The target is a putative pterin-4-alpha-carbinolamine dehydratase from Micrococcaceae.

Target sequence: MSPDEVLNTEELERNLQRLPGWSYEAGTLRTRVACASAQQAIDLFAEIAELAQQAEHHPDVDWRFDKLLIALTSHDVGGKITARDVALAQQISHAVLAAQADLG

Starting antibody Fv, with VH and VL each numbered sequentially: VH: EVQLVQSGAEVKKPGSSVKVSCKASGGTFSNAVVSWVRQAPGQGLEWMGVIYLILGDTNYAQKFQGRVTITADESTSTAYMELSSLRSEDTAVYYCARMGTAKEEKKKGYYWGQGTLVTVSS VL: NFMLTQPHSVSESPGKTVTISCTRSSGKIFTNRVQWYQQRPGSAPTTVIYDKNNRPSGVPDRFSGSIDSSSNSASLTISGLKTEDEADYYCQSNDALTQHMVFGGGTKLTVL

The two are predicted to dock like this:
């Protein structure tokens, strides 16, 4: 419904079923991306940044050589999960899989 | 070796629908990302849409939104593309193309089916 | 989106080197992966380069890919040209926002 609405427990569980490779932990949606090389990780980070800029919603990204650790939460609503987090997670999943990188 | 074998050529009338199949062998189908691409006679390659089997979702080119449906059957390792409301401009060779994942595939890259000619004429 | 522009045709003699360009109209090419496909007449495309400069198994190392950020273009380079390389070549990249595939118009390579 509204992109700013906080997901309740049932909504969160339902959306996680459609987000293979993502988990919920301590108020955040998290995933790990494993790439074939550091260059692939750099390129994927740039794509994720482009997605975030367009969505006006930004994940925390921890780049470690050929891996990205990604965390999503809505800080403006007290560090809870909103529809914006779920939507961006879905877009990130598409980018990761299209790049032939591993999600999860 | 991943191989993609598509269904045979079809001749269709305007206004009808066509459903092309793409059967995969070799590799793991459940982690597949399968795109459909067409090529009209003498023309270039045109993307139609994709299915992400891991995620269970599809994404379609705007041009085909509302006319194309991409599905898959994991039990038979087969992807399908259905195009409705056919017009003469839909005469083309239709290709499926697949990618594997880094975890389960020893070879990377895009694999193409042999193509399926669909002719739309009255 | 964006368009990928390729020359209509290129030609070169056996044993020589040819480069086929692929220029992106908007947005930056270096932030996206680029694939190259070979299509011989009457045949399906086959992948010769994926993700900028990687060769699938079985593709000879005389095929190489590169990116030039200053011209916002990708290039396919084929050295030691053989008559069997005569084909149409397509570049392809995804729109980062939608992951829609975008193809170049294709380049006909003639080996004289």
């Amino acid at each position: 419904m509204s992109p700013d609405e906080v997901l309740n427990t049932e909504e969160l569980e339902r959306n996680l079923q459609r987000l293979p490779g993502w988990s919920y932990e301590a108020g955040t949606l998290r995933t790990r991306v494993a790439c074939a090389s550091a260059q692939q990780a750099i390129d994927l980070f740039a794509e994720i940044a482009e997605l975030a800029q367009q969505a006006e919603h930004h994940p925390d990204v921890d780049w470690r050589f050929d891996k990205l650790l990604i965390a999503l939460t809505s800080h403006d609503v007290g560090g809870k999960i909103t529809a914006r987090d779920v939507a961006l997670a879905q877009q990130i999943s598409h980018a990761v899989l299209a790049a032939q990188a591993d999600l999860g | 070796e991943v191989q993609l074998v598509q269904s045979g050529a079809e001749v269709k009338k305007p206004g009808s629908s066509v459903k092309v199949s793409c059967k995969a062998s070799g590799g793991t189908f459940s982690n597949a990302v399968v795109s459909w691409v067409r090529q009209a006679p003498g023309q270039g390659l045109e993307w139609m849409g994709v299915i992400y089997l891991i995620l269970g979702d599809t994404n379609y080119a705007q041009k085909f939104q509302g006319r194309v449906t991409i599905t898959a059957d994991e039990s038979t390792s087969t992807a399908y593309m259905e195009l409705s409301s056919l017009r003469s401009e839909d005469t083309a060779v239709y290709y499926c193309a697949r990618m594997g994942t880094a975890k389960e595939e020893k070879k990377k890259g895009y694999y193409w089916g042999q193509g399926t000619l669909v002719t739309v004429s009255s | 989106n964006f368009m990928l522009t390729q020359p209509h045709s290129v030609s070169e003699s056996p044993g020589k080197t040819v480069t086929i360009s692929c220029t992106r109209s908007s947005g930056k090419i270096f932030t996206n992966r680029v694939q190259w496909y070979q299509q011989r007449p009457g045949s399906a495309p086959t992948t010769v380069i994926y993700d900028k400069n990687n060769r699938p198994s079985g593709v000879p190392d005389r095929f190489s890919g590169s990116i030039d950020s200053s011209s916002n273009s990708a290039s396919l380079t084929i050295s030691g040209l053989k008559t069997e390389d005569e084909a149409d070549y397509y570049c392809q990249s995804n729109d980062a926002l939608t992951q829609h595939m975008v193809f170049g118009g294709g380049t006909k390579l003639t080996v004289l």

All structures and outcomes described here come from computation, and none has been measured experimentally.

VH Y52L, in CDR-H2, ranks far worse than the starting design, which serves as the initial reference. VH Y52 lies against target H94 and L97, neighbours on one face of a helix, whereas the leucine mutant cannot be placed reliably on the target. The broad aromatic ring probably covers this surface in a way that a smaller, branched side chain cannot.

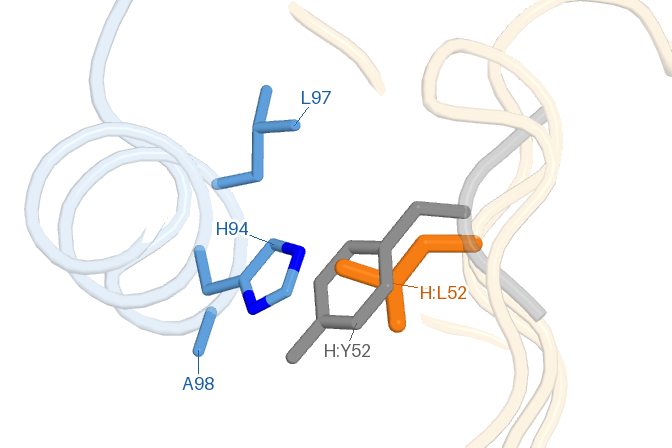
VH Y52L beside target H94, L97 and A98, with the old side chain gray, the new one orange and target residues blue. Each close-up shows one of several predicted models, with close polar atoms joined by dashes; the text counts only contacts that most of the models share.

VH A102K, in CDR-H3, ranks about level with the reference and is not kept. The alanine only grazes target Q100 and D102, and the lysine finds no lasting partner despite the nearby acid. Target Q100 gains packing and a hydrogen bond from VH K106 but loses its bond to the VH G109 backbone, changes that may offset each other.

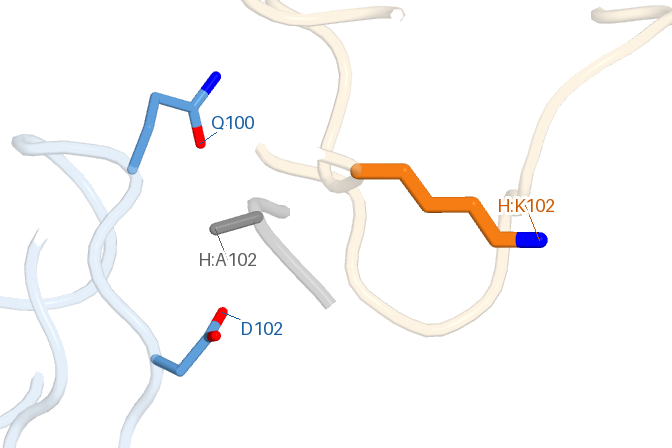
VH A102K with target Q100 and D102.

With VH L55Y in CDR-H2, the ranking is essentially unchanged. The leucine touches target P20, S93, H94 and L97. Tyrosine gives up H94 but adds hydrogen bonds to S93 and the P20 backbone. Elsewhere, VH I54 loses target L97, VH D57 settles against target H94, and VL D51 bonds to target Q40. The rearrangement brings no net benefit, and leucine stays.

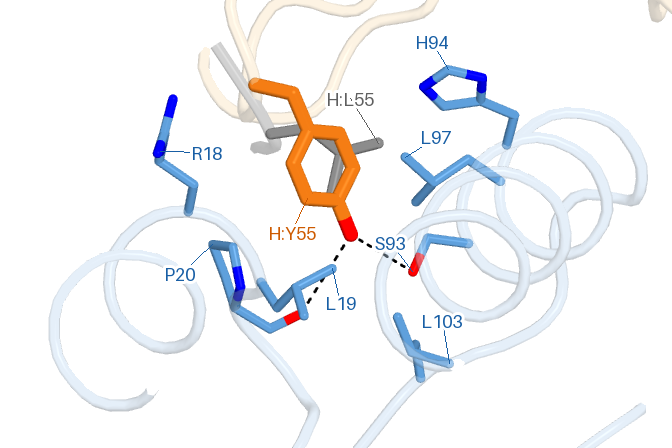
VH L55Y among target residues including P20, S93, H94 and L97.

The CDR-H3 mutant VH K103R ranks worse. Lysine rests against target D102, which arginine hardly touches. Target Q100 also loses its contact with VH M99 and its hydrogen bond to the VH G109 backbone. Since the charge is conserved, the bulkier guanidinium group may be a poorer fit beside this target loop.

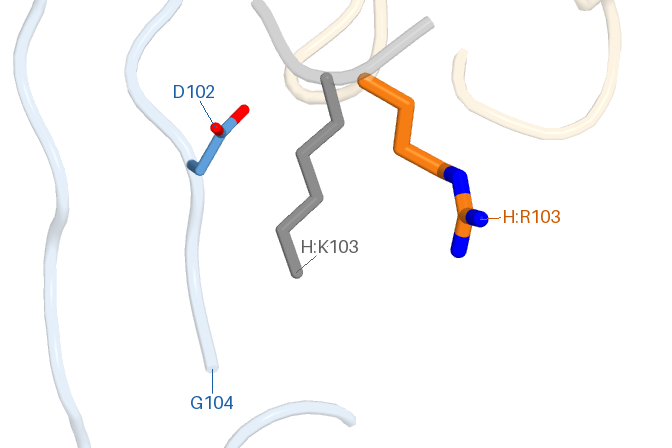
VH K103R near target D102 and G104.

Combining VH Y52F and D57L in CDR-H2 with VL F30Y in CDR-L1 gives a mutant that ranks far worse. In the reference, VH Y52 covers target H94 and L97, VH D57 hydrogen-bonds to that histidine, and VL F30 skims target D43. No dependable binding pose is predicted for the mutant. Removing polar groups around the histidine is a plausible cause, but the edits cannot be judged separately.

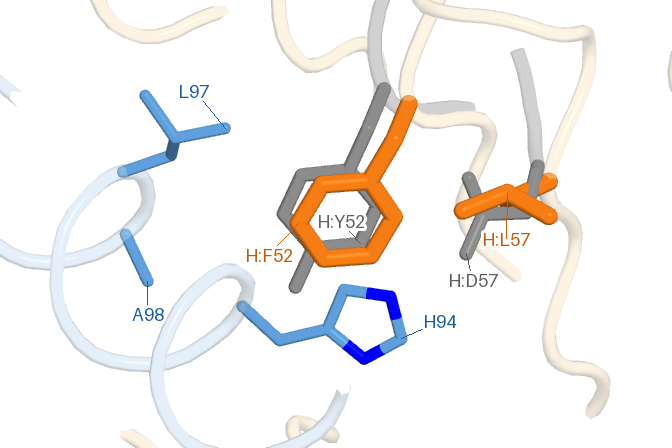
VH Y52F and D57L, laid onto the reference pose, with target H94, L97 and A98.

VL R33Y, in CDR-L1, ranks far below the reference. The arginine forms a salt bridge with target E47 and touches target A99. Tyrosine hydrogen-bonds to target E47 and the A95 backbone and packs more widely, while neighbouring CDR-L1 residues also gain contacts. However, the charge pair with E47 is gone, as is the one between VL K52 and target D43. Additional neutral contacts apparently do not replace positive charge against this acidic patch.

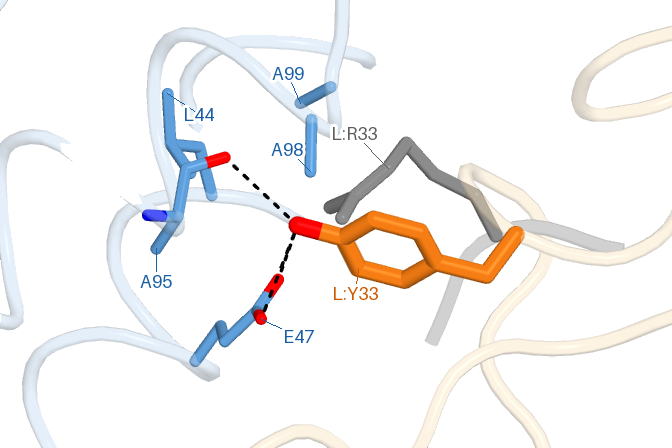
VL R33Y with target L44, E47, A95, A98 and A99.

VH D57T, in CDR-H2, ranks better and becomes the reference. Threonine preserves the hydrogen bond that aspartate makes to target H94 and also packs against the histidine, although the VH G109 backbone loses its bond to target Q100. A side chain carrying both a hydroxyl and a methyl group seems well suited to a ring that offers polar atoms and a flat surface.

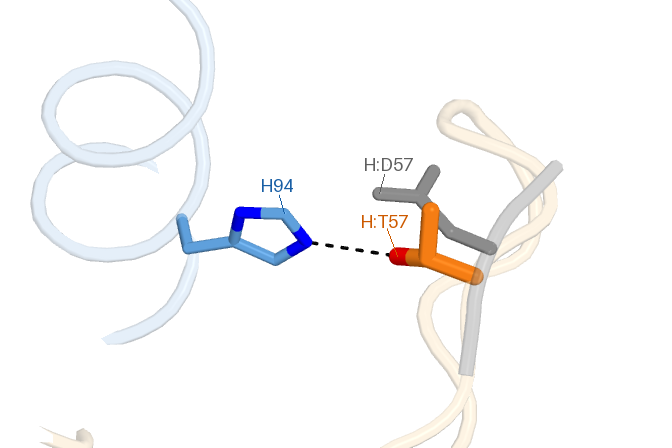
VH D57T next to target H94.

The CDR-L1 edit VL R33P ranks far worse than this new reference. Proline makes only marginal contact with target E47 and A99, so the salt bridge disappears. VL N32 picks up a hydrogen bond to E47, but VL T31, L97 and Q99 lose their packing on target A46, E50 and A95, respectively. A neutral bond again appears insufficient for the glutamate, and proline may also constrain the loop unfavorably.

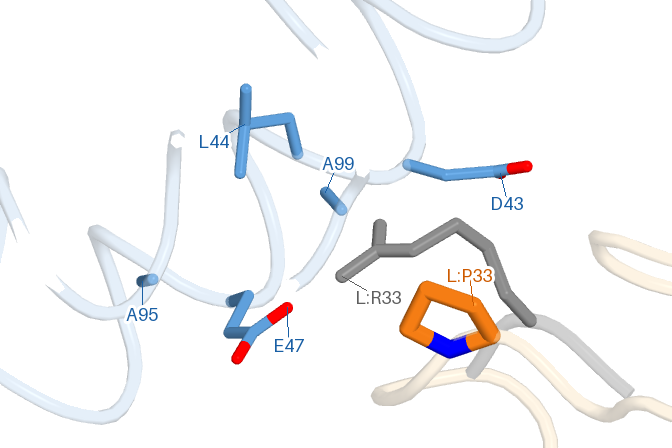
VL R33P with target D43, L44, E47, A95 and A99.

Introducing VH L55N into CDR-H2 leaves the design ranking far worse. Leucine fills the space among target P20, S93, H94 and L97, and with asparagine the placement of the antibody becomes uncertain. The two side chains are similar in size, which suggests that this site needs nonpolar surface that an amide does not supply.

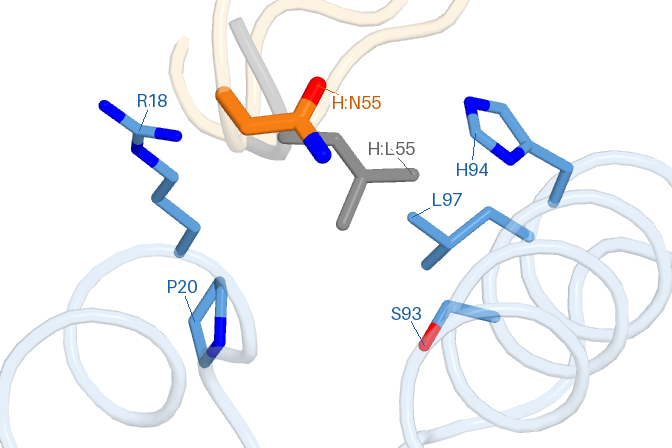
VH L55N, superimposed on the reference pose, with target R18, P20, S93, H94 and L97.

VH V33A, T57S and G100N, one in each VH CDR, together rank far worse. Alanine loses the faint contact of VH V33 with target L97. Serine retains the hydrogen bond to target H94 but not the packing of threonine. VH N100 lacks the backbone bond that glycine makes to target Q100, although the VH A102 backbone forms one instead. Any of these losses could contribute.

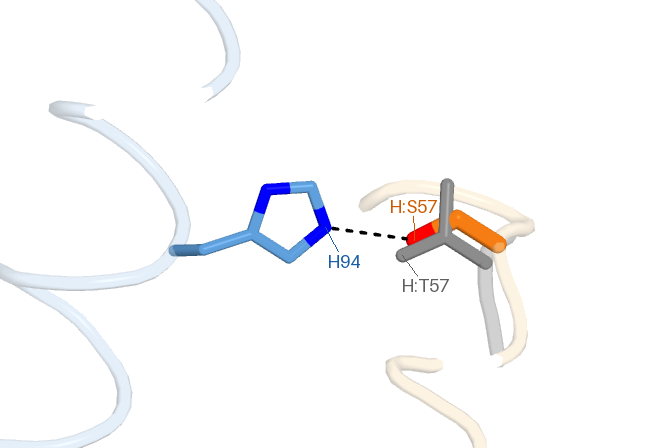
VH T57S beside target H94.

VH V33Y, in CDR-H1, ranks far worse. Valine sits at the margin of contact with target L97, and the tyrosine mutant yields no trustworthy model of the complex. A light contact need not mean spare room, and the large ring may crowd the target helix or the adjacent antibody loops.

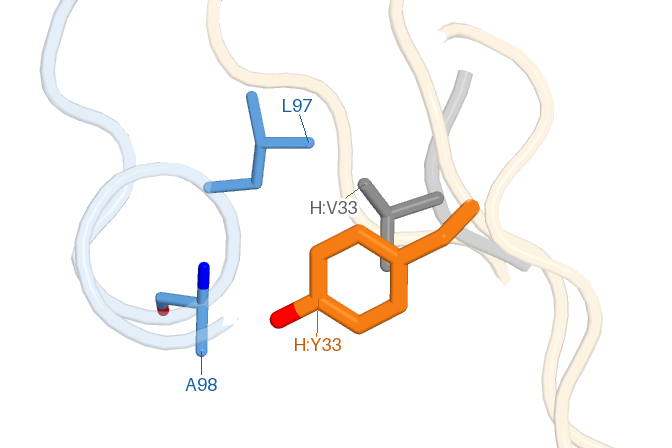
VH V33Y with target L97 and A98.

VH L55Y, now made in the reference carrying VH T57, ranks far worse. As before, tyrosine loses the leucine's contact with target H94 and hydrogen-bonds to target S93 and the P20 backbone, and here it also reaches target L19. VH I54 again loses target L97, and VL Q99 loses target A98. These contacts resemble those of the neutral result with VH D57 and do not explain the size of the drop. The effect of the edit seems to depend on its neighbour at VH 57.

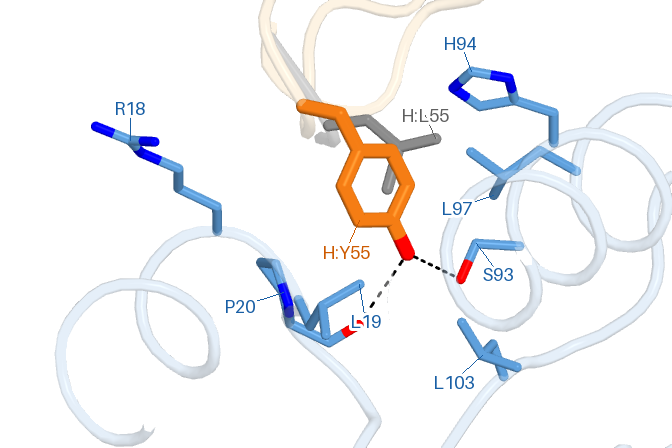
VH L55Y with nearby target residues, including L19, P20, S93, H94 and L97.

The CDR-H3 mutant VH K107L ranks better and is carried forward. Lysine has no persistent contact with the target, whereas the leucine's backbone hydrogen-bonds to target Q100. The VH G109 backbone regains its bond to the same residue, VH A102 meets target A101, and VH K103 forms a salt bridge with target D102. Because none of these involves the leucine side chain, the benefit is probably indirect, perhaps from a better-seated loop once its run of lysines carries less charge.

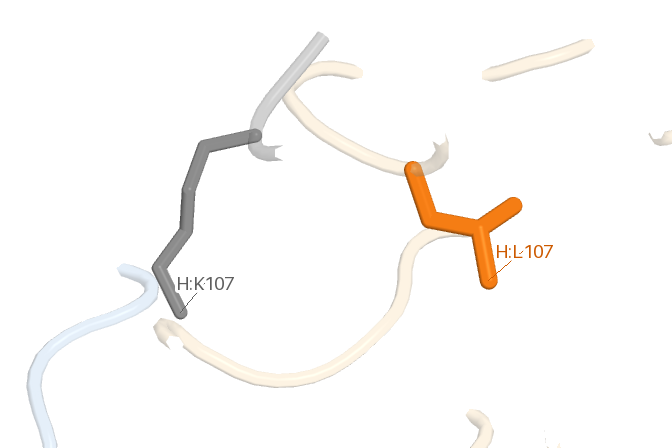
VH K107L, with the earlier antibody laid onto the new pose and no target residue near enough to be drawn.

VH M99L and T101G in CDR-H3, together with VL N32K in CDR-L1, rank better, and all three enter the reference. Leucine keeps the methionine's packing on target A98 and Q100, and glycine, like threonine, only brushes Q100. VL K32 forms a salt bridge with target E50, where asparagine has no stable partner. Meanwhile, VL Q99 loses its hydrogen bond to target E47 and its contacts with target A95 and A98. The new charge pair is the most visible gain, but no mutant isolates its contribution.

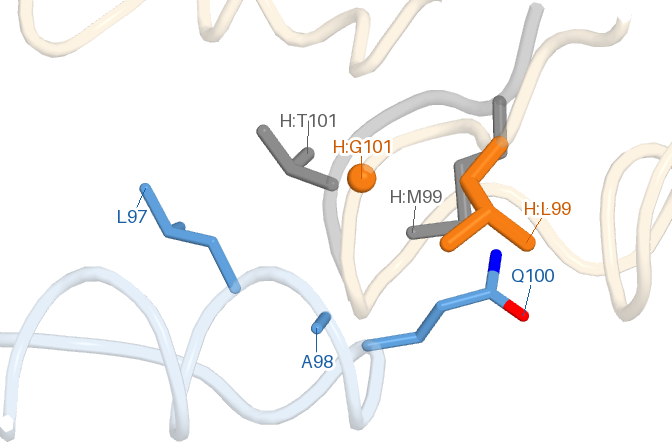
VH M99L and T101G with target L97, A98 and Q100.

VL R33L, in CDR-L1, ranks about the same as the reference, so arginine is retained. Leucine gives up the salt bridge with target E47 and lies against target A98 and A99. VL A96 also loses contact with the glutamate, but VL K32 now pairs with it. This substitute charge, unavailable to the tyrosine and proline mutants, may explain why removing the arginine is tolerated here, although leucine could also simply fit better than they do.

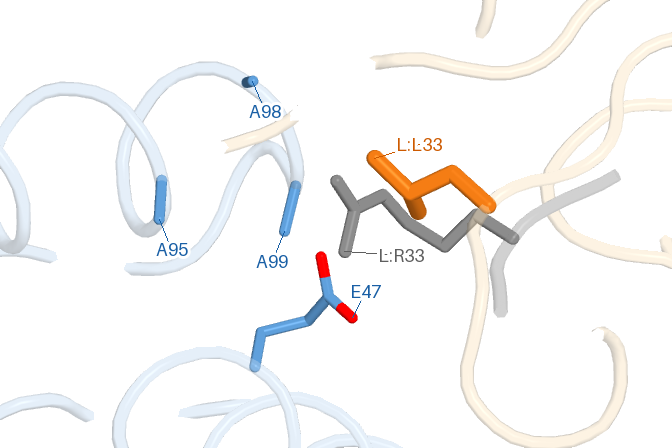
VL R33L facing target E47, A95, A98 and A99.

A mutant with VH A102Y and L107S in CDR-H3 and VL T31L in CDR-L1 ranks on a par with the reference and is not adopted. Tyrosine extends the alanine's contacts with target A101 and D102 to C35 and Q100, and serine preserves the backbone bond to Q100. However, VL L31 keeps target A46 while losing D43, and the salt bridge from VH K103 to target D102 breaks. The gains and losses may cancel.

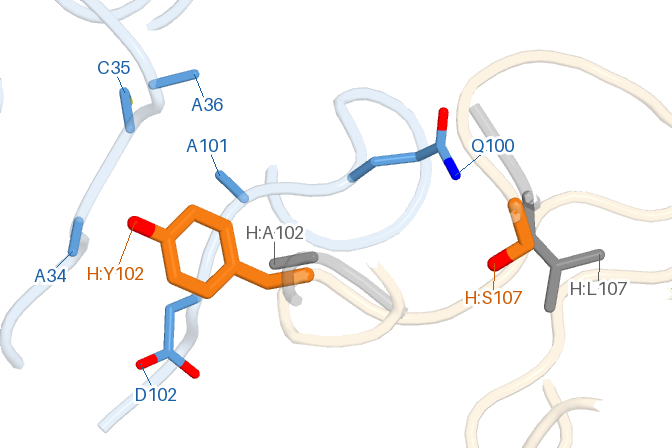
VH A102Y and L107S with target residues including C35, Q100, A101 and D102.

With VH V33F in CDR-H1 and VH G101F and K108F in CDR-H3, the design ranks far worse. In the reference, the valine scarcely touches target L97, and the glycine and lysine are similarly peripheral to target Q100. The mutant has no well-defined position on the target. Crowding by the rings would agree with the result for VH V33Y, but the responsible edit cannot be identified.

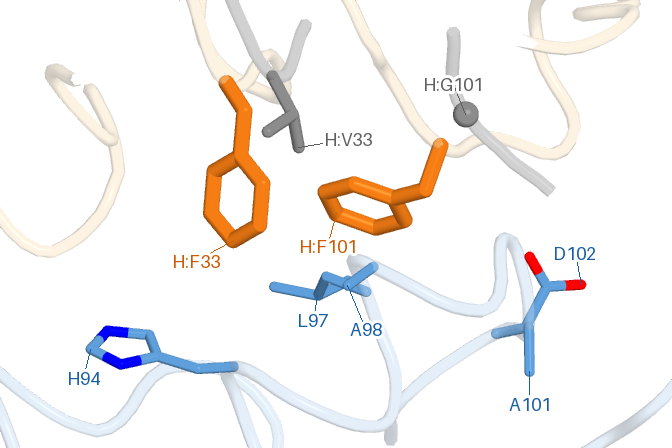
VH G101F and V33F with target H94, L97, A98, A101 and D102.

VH G100E and A102G in CDR-H3, combined with VL Q99G in CDR-L3, rank worse. Glutamate maintains the backbone bond to target Q100, but VH G102 largely loses the alanine's packing on target A101 and D102, and VL G99 no longer holds against target H94. VH K103 still touches target D102 but without a salt bridge. Lost packing, added flexibility or an extra negative charge near this target loop could each play a part.

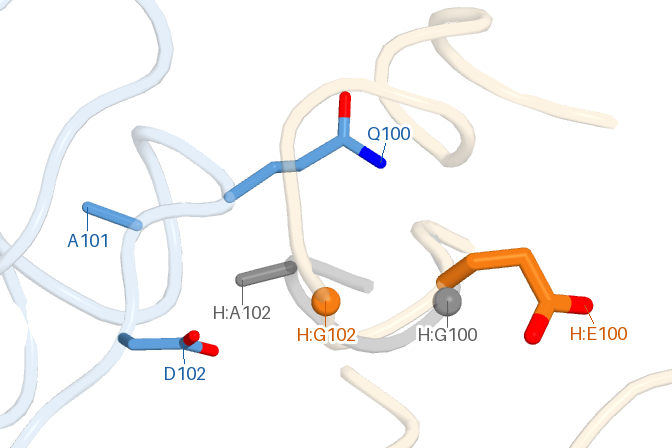
VH A102G and G100E with target Q100, A101 and D102.

The best design overall carries VH D57T, M99L, T101G and K107L with VL N32K. It ranks far better than the starting design, and its interface is predicted with confidence.

Final sequence: VH: EVQLVQSGAEVKKPGSSVKVSCKASGGTFSNAVVSWVRQAPGQGLEWMGVIYLILGTTNYAQKFQGRVTITADESTSTAYMELSSLRSEDTAVYYCARLGGAKEEKLKGYYWGQGTLVTVSS VL: NFMLTQPHSVSESPGKTVTISCTRSSGKIFTKRVQWYQQRPGSAPTTVIYDKNNRPSGVPDRFSGSIDSSSNSASLTISGLKTEDEADYYCQSNDALTQHMVFGGGTKLTVL

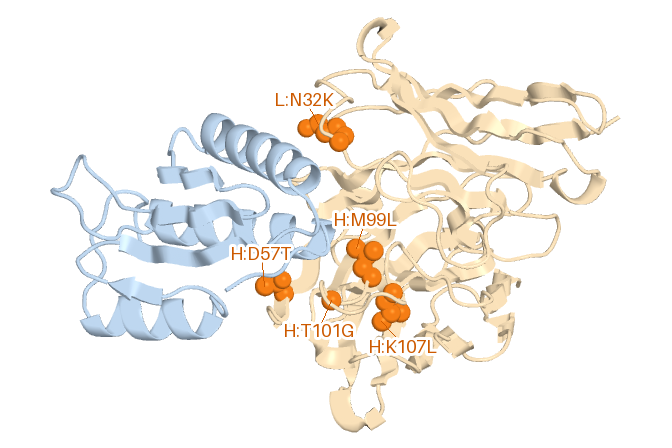
The whole final complex, with the target pale blue, the antibody pale orange and side chains that differ from the start shown as orange spheres.

Against this target, the predictions favor a binder that meets three surfaces with different chemistry. The patch formed by target P20, S93, H94 and L97 calls for close, largely nonpolar packing from CDR-H2: tyrosine at VH 52, aliphatic side chains at VH 54 and 55, and threonine at VH 57 to hydrogen-bond with the histidine. The target loop from Q100 to D102 suits a CDR-H3 that offers backbone hydrogen bonds from VH 100, 107 and 109, packing from VH L99 and A102, and lysine at VH 103 opposite the aspartate. The acidic helix bearing target D43, E47 and E50 favors positive charge, supplied by VL K52, R33 and K32, respectively, while VL L97 covers target L51 and Q54.

The predictions disfavor aromatic bulk at VH 33, leucine at VH 52, arginine at VH 103 and asparagine at VH 55, where tyrosine also fares poorly once VH T57 is present. They also argue against leaving target E47 without a positive partner, since the only tolerated replacement of VL R33 has a neighbouring lysine to take over its salt bridge.